# Design review: a two-helix minibinder against IceA2

The starting design was a 64-residue minibinder that laid two helices across the strands and adjoining loops of its target, the IceA2 protein of Helicobacter pylori.

Target sequence: MAVVVKVVNGKIQEFENGSYKRTYGSNIVAADTDGHIVAAVTAKGKVEEYENGIHKRTYGSNAVKVQVSGGIVAVTTSKGKVEEYKNGIHKRTY

Starting design: LEEIKRRLQSTMGRLSPAVNDLARRIDDARDAGDPAAVAYYRAPYERLRAEAFRLQRILDRLNA

Backbone model:
């Protein structure tokens, strides 16, 4: 099972095994997935977390990049720090 | 069975955008410092999101 996301025209496009599934999100500048959740960075510098295209939570500030692995959302901020979140709860910054 | 799956997927196709739009309205209201608008949109957001995830769990079982 390969879930891939890409950002097109400020929206998230989600694919499963190469087949288009859904488009969602607004003003999105970056996104990543671990195959279960999708985390996206908005133009406002916030992180939006989705499951099956349905919004779960919004968090973070000054976000410019996001990486998702094993349910951990690693948010890179404009100051160059990385903030790790799990289930919307900050775990560490480095 | 496939008819039921298709109807649930169609409902999800309408419900998911509504949930996501409410999430954006809440975030905009929060940024604007408008707690009344936050509360106004949060109630339908919580109801519709719970419904959307409930329907998704049903679809997951049907696809198992």
């Amino acid at each position: 099972m390969a879930v891939v996301v890409k950002v097109v025209n400020g929206k998230i496009q989600e694919f499963e095994n190469g087949s288009y599934k859904r488009t969602y999100g607004s003003n999105i500048v970056a996104a990543d997935t671990d195959g279960h959740i999708v985390a996206a960075v908005t133009a406002k510098g916030k992180v939006e977390e989705y499951e099956n295209g349905i919004h779960k939570r919004t968090y973070g500030s000054n976000a410019v990049k996001v990486q998702v692995s094993g349910g951990i959302v690693a948010v890179t901020t404009s100051k160059g720090k990385v903030e790790e979140y799990k289930n919307g709860i900050h775990k560490r910054t480095y | 069975l496939e008819e039921i799956k298709r109807r649930l997927q169609s409902t999800m196709g309408r419900l998911s955008p509504a949930v996501n739009d409410l999430a954006r309205r809440i975030d905009d209201a929060r940024d604007a410092g408008d707690p009344a608008a936050v509360a106004y949109y949060r109630a339908p957001y919580e109801r519709l999101r719970a419904e959307a995830f409930r329907l998704q769990r049903i679809l997951d079982r049907l696809n198992a």

All structures and binding outcomes described here were computed, not measured.

On the binder's first helix, M12 and V19 rested against target I54, A23 against target H55, and R24 against target S26. Binder N20 met target Y50 and hydrogen-bonded to the target backbone, while binder D27, D28 and D31 formed salt bridges at a lysine patch, target K44 and K46.

On the binder's second helix, Y45 engaged target H55, and R49 bonded to the backbone of target K56. Binder A52 and F53 gathered around target I54, binder Q56 touched target N52, and binder R57 paired with target E51.

Each design below added one binder mutation to the baseline, meaning the best design up to that point.

## 1. Y45Q

Against the target, the Y45Q form was predicted to perform worse than the baseline. The tyrosine had both leaned on target H55 and hydrogen-bonded to it, and with glutamine no reliable pose emerged. Glutamine can form hydrogen bonds, but probably lacked the ring's reach and flat surface. Y45 stayed.

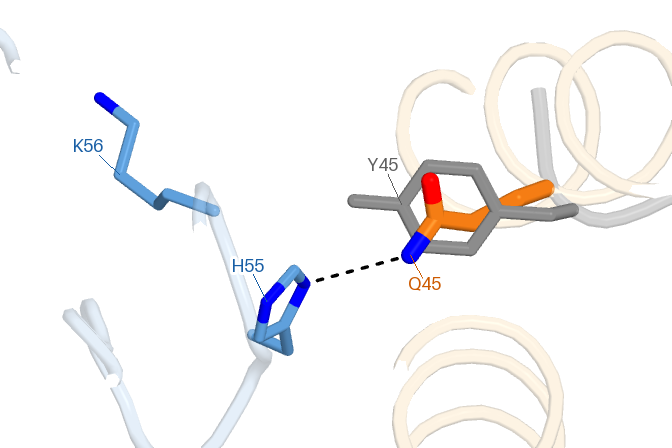
Y45Q near target H55 and K56, with the old side chain in gray, the new one in orange and target residues in blue. Only one of the repeated predictions is pictured each time, with dashes for its possible hydrogen bonds; only those that persist from model to model count as bonds in the text.

## 2. R57P

With R57P, predicted binding deteriorated. Binder R57 had formed a salt bridge with target E51, and the variant could not be placed with confidence. Proline removes the charge and tends to disrupt helices, and either effect could explain the loss. The mutation was dropped.

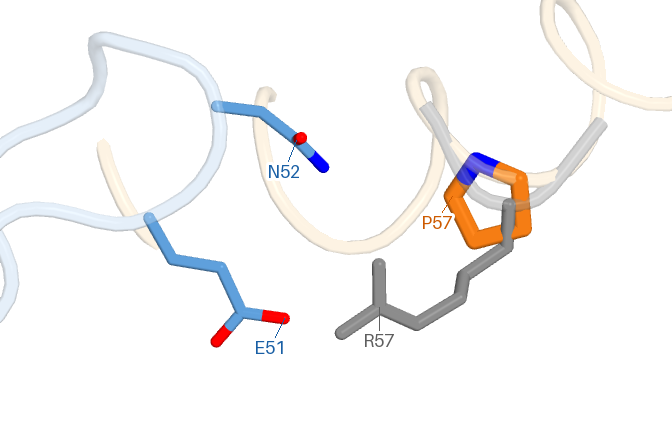
R57P beside target E51 and N52.

## 3. R49K

Adding R49K was expected to make binding tighter. Lysine kept both the positive charge and the hydrogen bond to the backbone of target K56, so the contacts did not explain the gain. R49K entered the baseline.

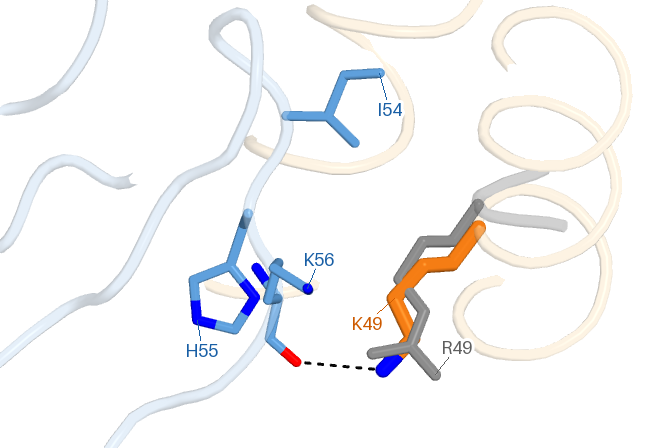
R49K with target I54, H55 and K56.

## 4. N20L

The computed outcome of N20L was a large improvement. Asparagine had touched target Y50 and hydrogen-bonded to the backbone of target G53 and H55. Leucine gave up those bonds and nestled against target G25, Y50 and H55, suggesting that this partly aromatic surface was better served by a nonpolar side chain.

Nearby, binder R24 gained a hydrogen bond to the backbone of target S26 and contact with target E48, while binder V19 lost contact with target I54. N20L was carried forward, making the baseline N20L+R49K.

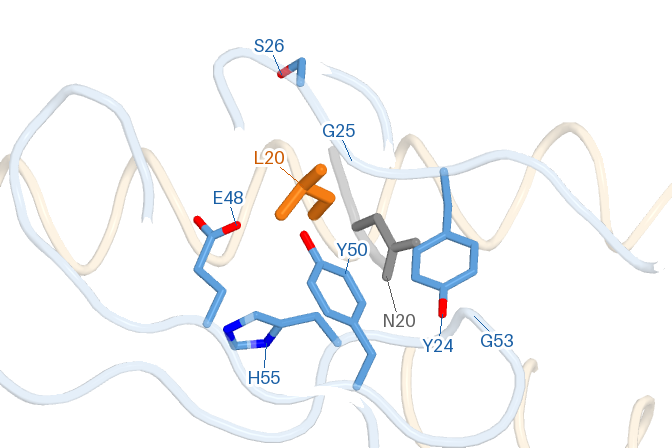
N20L among target Y24, G25, S26, E48, Y50, G53 and H55.

## 5. S16T

The S16T form was predicted to perform far worse than the baseline. Serine, on the first helix, had only grazed target G53 and I54, yet threonine left the complex without a dependable pose. Its extra methyl group may have crowded the target loop, or its branching may have strained the helix. S16 was retained.

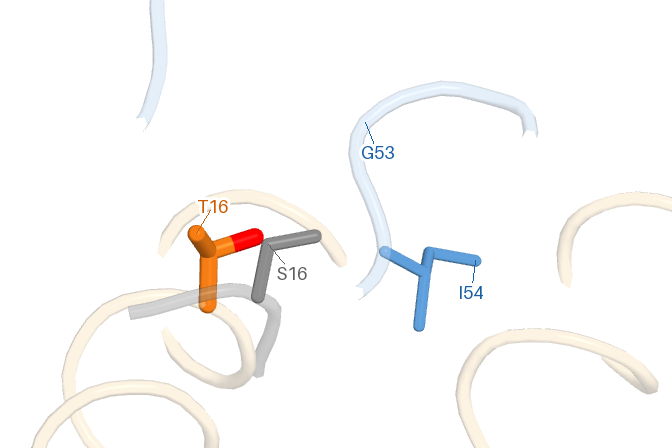
S16T laid onto the earlier design's pose, near target G53 and I54.

## 6. D31S

Modelled binding deteriorated sharply with D31S. The aspartate had bridged to target K44 and K46, and the serine variant had no convincing placement. A neutral hydroxyl presumably could not replace a carboxylate facing these lysines. The baseline was unchanged.

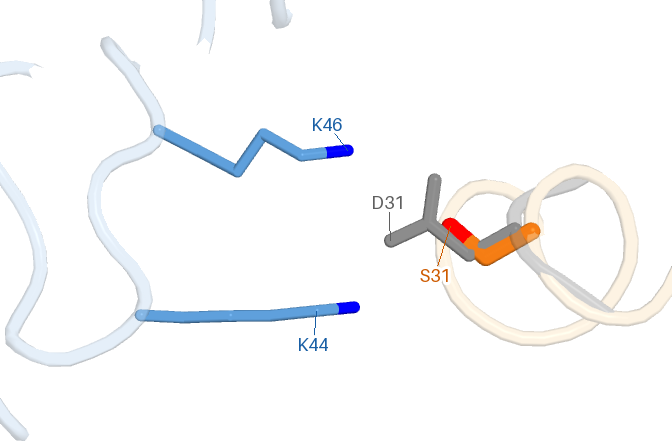
D31S overlaid on the earlier pose, with target K44 and K46.

## 7. F53D

Adding F53D was expected to make binding much weaker. Phenylalanine had lain across target E51, I54 and K56, whereas aspartate made only a salt bridge with target K56. Binder K49 gained contact with that same lysine, and binder R24 lost its packing against target E48. The new charge pair apparently fell well short of replacing the ring's broad coverage, and F53 stayed.

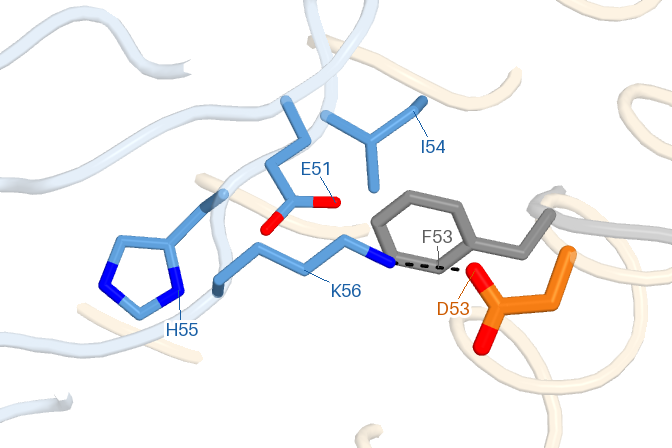
F53D facing target E51, I54, H55 and K56.

## 8. F53R

The predicted outcome of F53R was a large loss. No trustworthy pose replaced the one in which the ring covered target E51, I54 and K56. With both charges faring badly here, the position seemed to need a hydrophobic surface. The mutation was set aside.

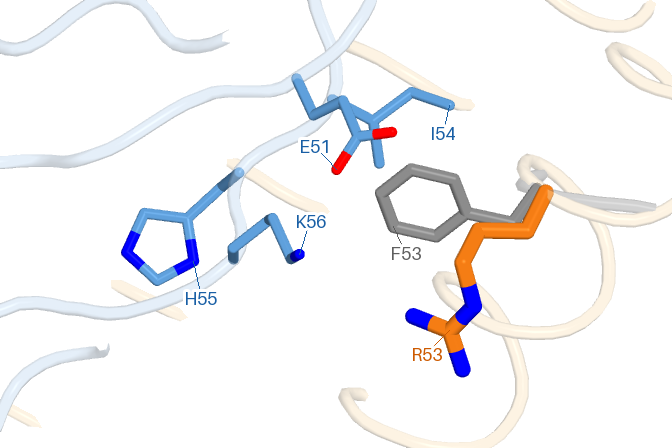
F53R superimposed on the earlier pose, with target E51, I54, H55 and K56.

## 9. D27F

Against the target, the D27F form performed far worse than the baseline in the predictions. Aspartate had formed salt bridges with target K44 and K46 and lain close against the latter. The variant's placement was uncertain, plausibly because a bulky, uncharged ring suited the lysine patch poorly. D27 was kept.

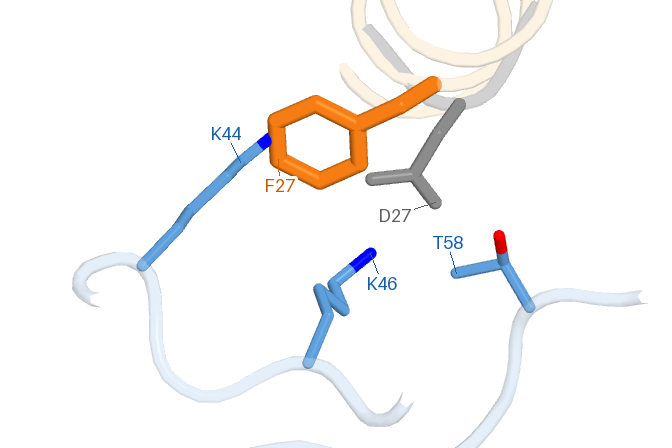
D27F laid onto the earlier pose, near target K44, K46 and T58.

## 10. Y45Q

With Y45Q, now made on N20L+R49K, predicted binding deteriorated steeply. In this baseline the tyrosine hydrogen-bonded to the backbone of target K56, besides touching and bonding to target H55. Glutamine again gave no reliable pose, suggesting that the gains elsewhere had not made the tyrosine dispensable. It was again dropped.

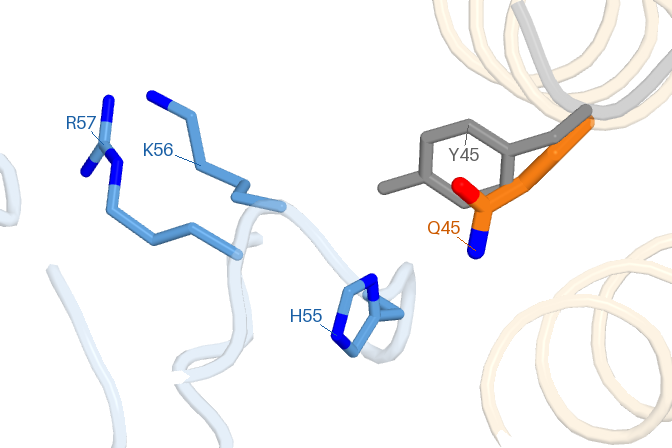
Y45Q overlaid on the earlier pose, with target H55, K56 and R57.

## 11. A52Y

Adding A52Y was expected to weaken binding greatly. The alanine's methyl group had sat directly against target I54, and the variant could not be positioned with confidence. A tyrosine probably needed more room than this close approach allowed, and A52 remained.

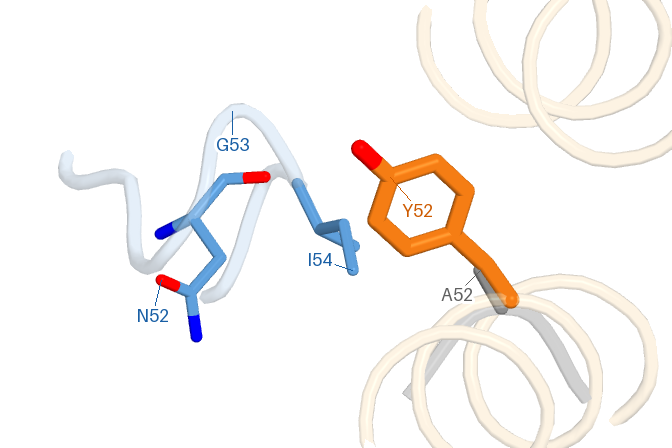
A52Y superimposed on the earlier pose, beside target N52, G53 and I54.

## 12. R24Y

The computed outcome of R24Y for engagement of the target was a large loss. Arginine had hydrogen-bonded to the side chain and backbone of target S26 and lain against target E48 in a salt bridge. Tyrosine still touched both residues and hydrogen-bonded to the glutamate, but lost the charge pairing and the bonds to the serine.

Binder D27 also lost its salt bridges to target K44 and K46, as did binder D28 to target K44. The arginine may therefore have helped hold the first helix against the lysine patch. It was retained.

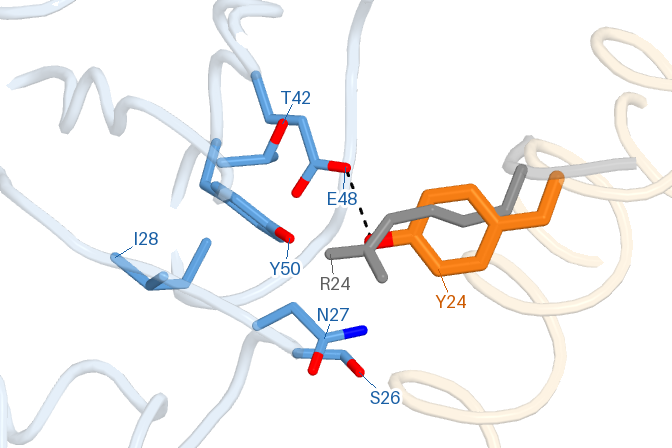
R24Y among target S26, N27, I28, T42, E48 and Y50.

## 13. D31Y

The D31Y form was predicted to perform worse than the baseline. Tyrosine made no lasting target contact in place of the salt bridges to target K44 and K46. Binder D27 also lost its bridge to target K44, and binder R24 its packing against target E48. The setback was smaller than with serine, but both pointed to a need for negative charge. D31 stayed.

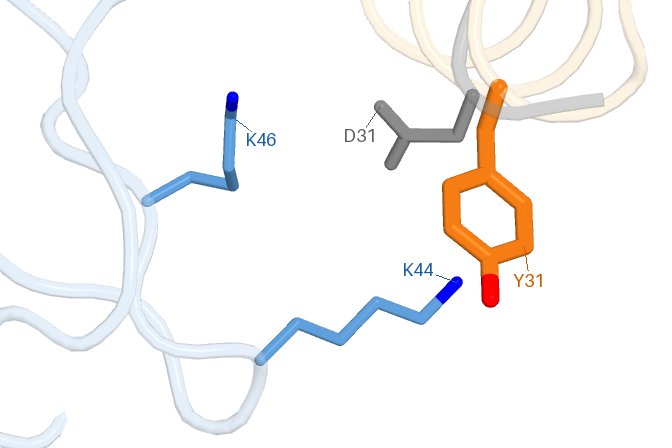
D31Y near target K44 and K46.

## 14. A23S

With A23S, modelled binding declined relative to the baseline. Serine rested on target H55 just as alanine had, so the contacts offered no explanation. The cost of partly burying a hydroxyl, or serine's weaker preference for helices, may have contributed. The mutation was not kept.

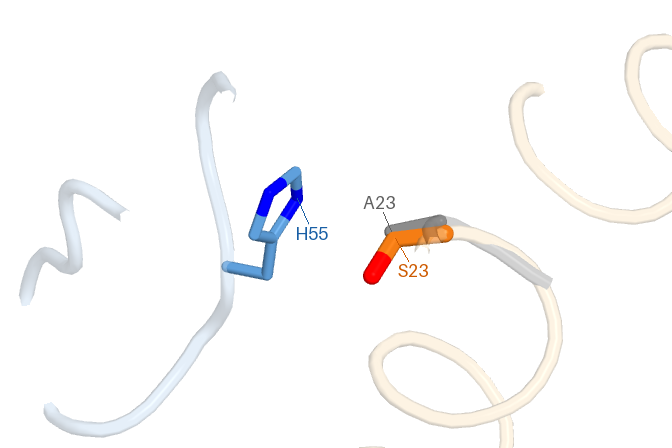
A23S beside target H55.

## 15. A23K

Adding A23K was expected to make binding much weaker. Where alanine had fitted against target H55, lysine yielded no credible pose. Taken with the serine result, this suggested a snug site suited to a small, nonpolar side chain. The baseline kept A23.

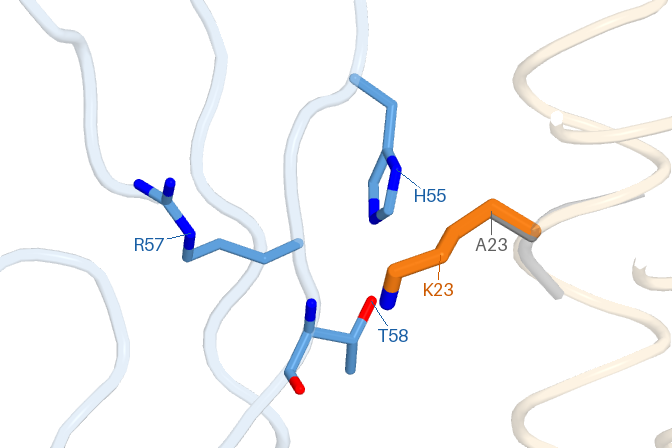
A23K laid onto the earlier pose, with target H55, R57 and T58.

## 16. L20G

The predicted outcome of L20G was a loss. Leucine had covered target G25, Y50 and H55, while glycine only brushed the histidine. Binder R24 now lay against target S26 without hydrogen-bonding to it, and lost its packing against target E48. As in the comparison with asparagine, leucine appeared both to fill this site and to help position the arginine. L20 stayed.

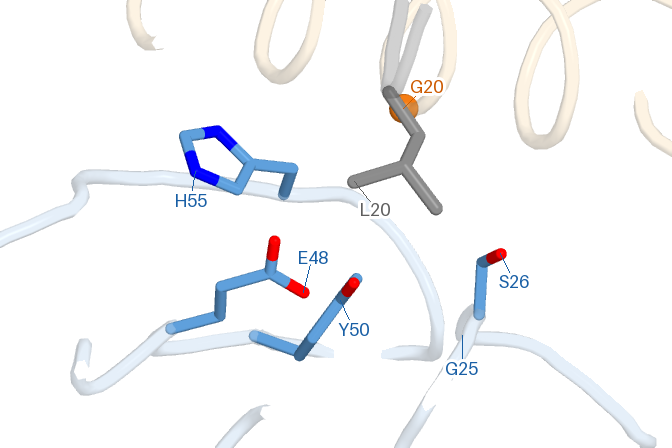
L20G with target G25, S26, E48, Y50 and H55.

## 17. Y45F

Against the target, the Y45F form was predicted to perform far worse than the baseline. Phenylalanine kept the ring but lacked the hydroxyl for hydrogen bonding to target H55 and the backbone of target K56, and its pose was unreliable. Since glutamine had also fared poorly, the site seemed to require ring and hydroxyl together. The tyrosine was retained.

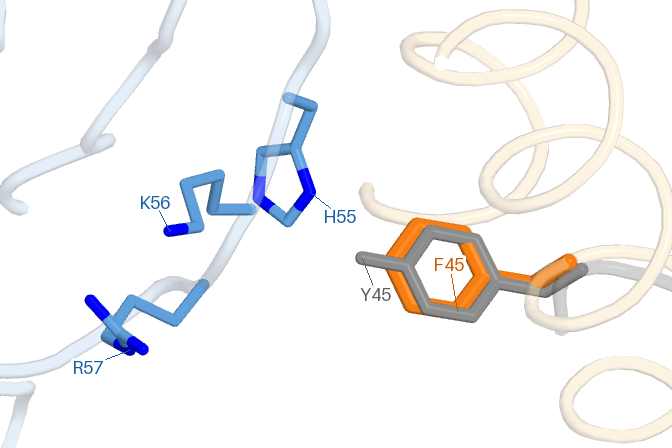
Y45F overlaid on the earlier pose, near target H55, K56 and R57.

## 18. M12I

With M12I, predicted binding improved over the baseline. Methionine had rested against target I54, whereas the shorter, branched isoleucine only skimmed it. That lighter contact did not account for the gain. M12I was carried forward.

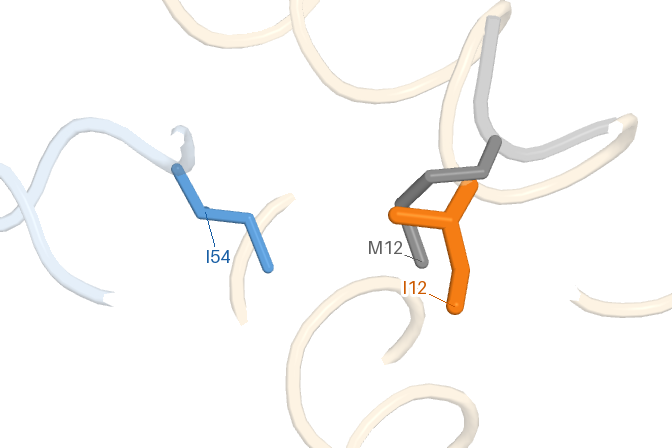
M12I beside target I54.

## The best design

The best design overall was M12I+N20L+R49K. It was predicted to bind far better than the start, and its interface was modelled with confidence.

Final sequence: LEEIKRRLQSTIGRLSPAVLDLARRIDDARDAGDPAAVAYYRAPYERLKAEAFRLQRILDRLNA

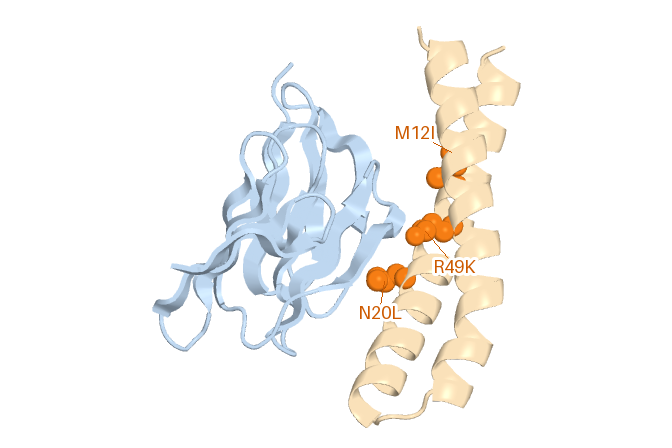
The whole final complex, with the target in pale blue, the binder in pale orange and the M12I+N20L+R49K side chains as orange spheres.

## What IceA2 wants from a binder

On the binder's first helix, the predictions favored leucine at position 20, against target G25, Y50 and H55, which gave the largest gain. They also favored arginine at 24 for target S26 and E48, and aspartates at 27 and 31 for target K44 and K46. Binder D28 joined that acidic cluster but was never varied.

On the second helix, they favored tyrosine at 45, hydroxyl included, for target H55 and the backbone of target K56, and a hydrophobic ring at 53 over target E51, I54 and K56. Arginine at binder position 57 paired with target E51 in the starting design, but was compared only with proline. Lysine at binder position 49, like isoleucine at 12, was preferred for reasons the contacts left open.

Where the helices approached the target closely, the predictions favored small binder residues: serine at 16, which hydrogen-bonded to the backbone of target G53 in the final design, and alanine at 23 and 52. They argued against enlarging those residues, charging position 53, removing the acids opposite the lysine patch, or placing proline at 57.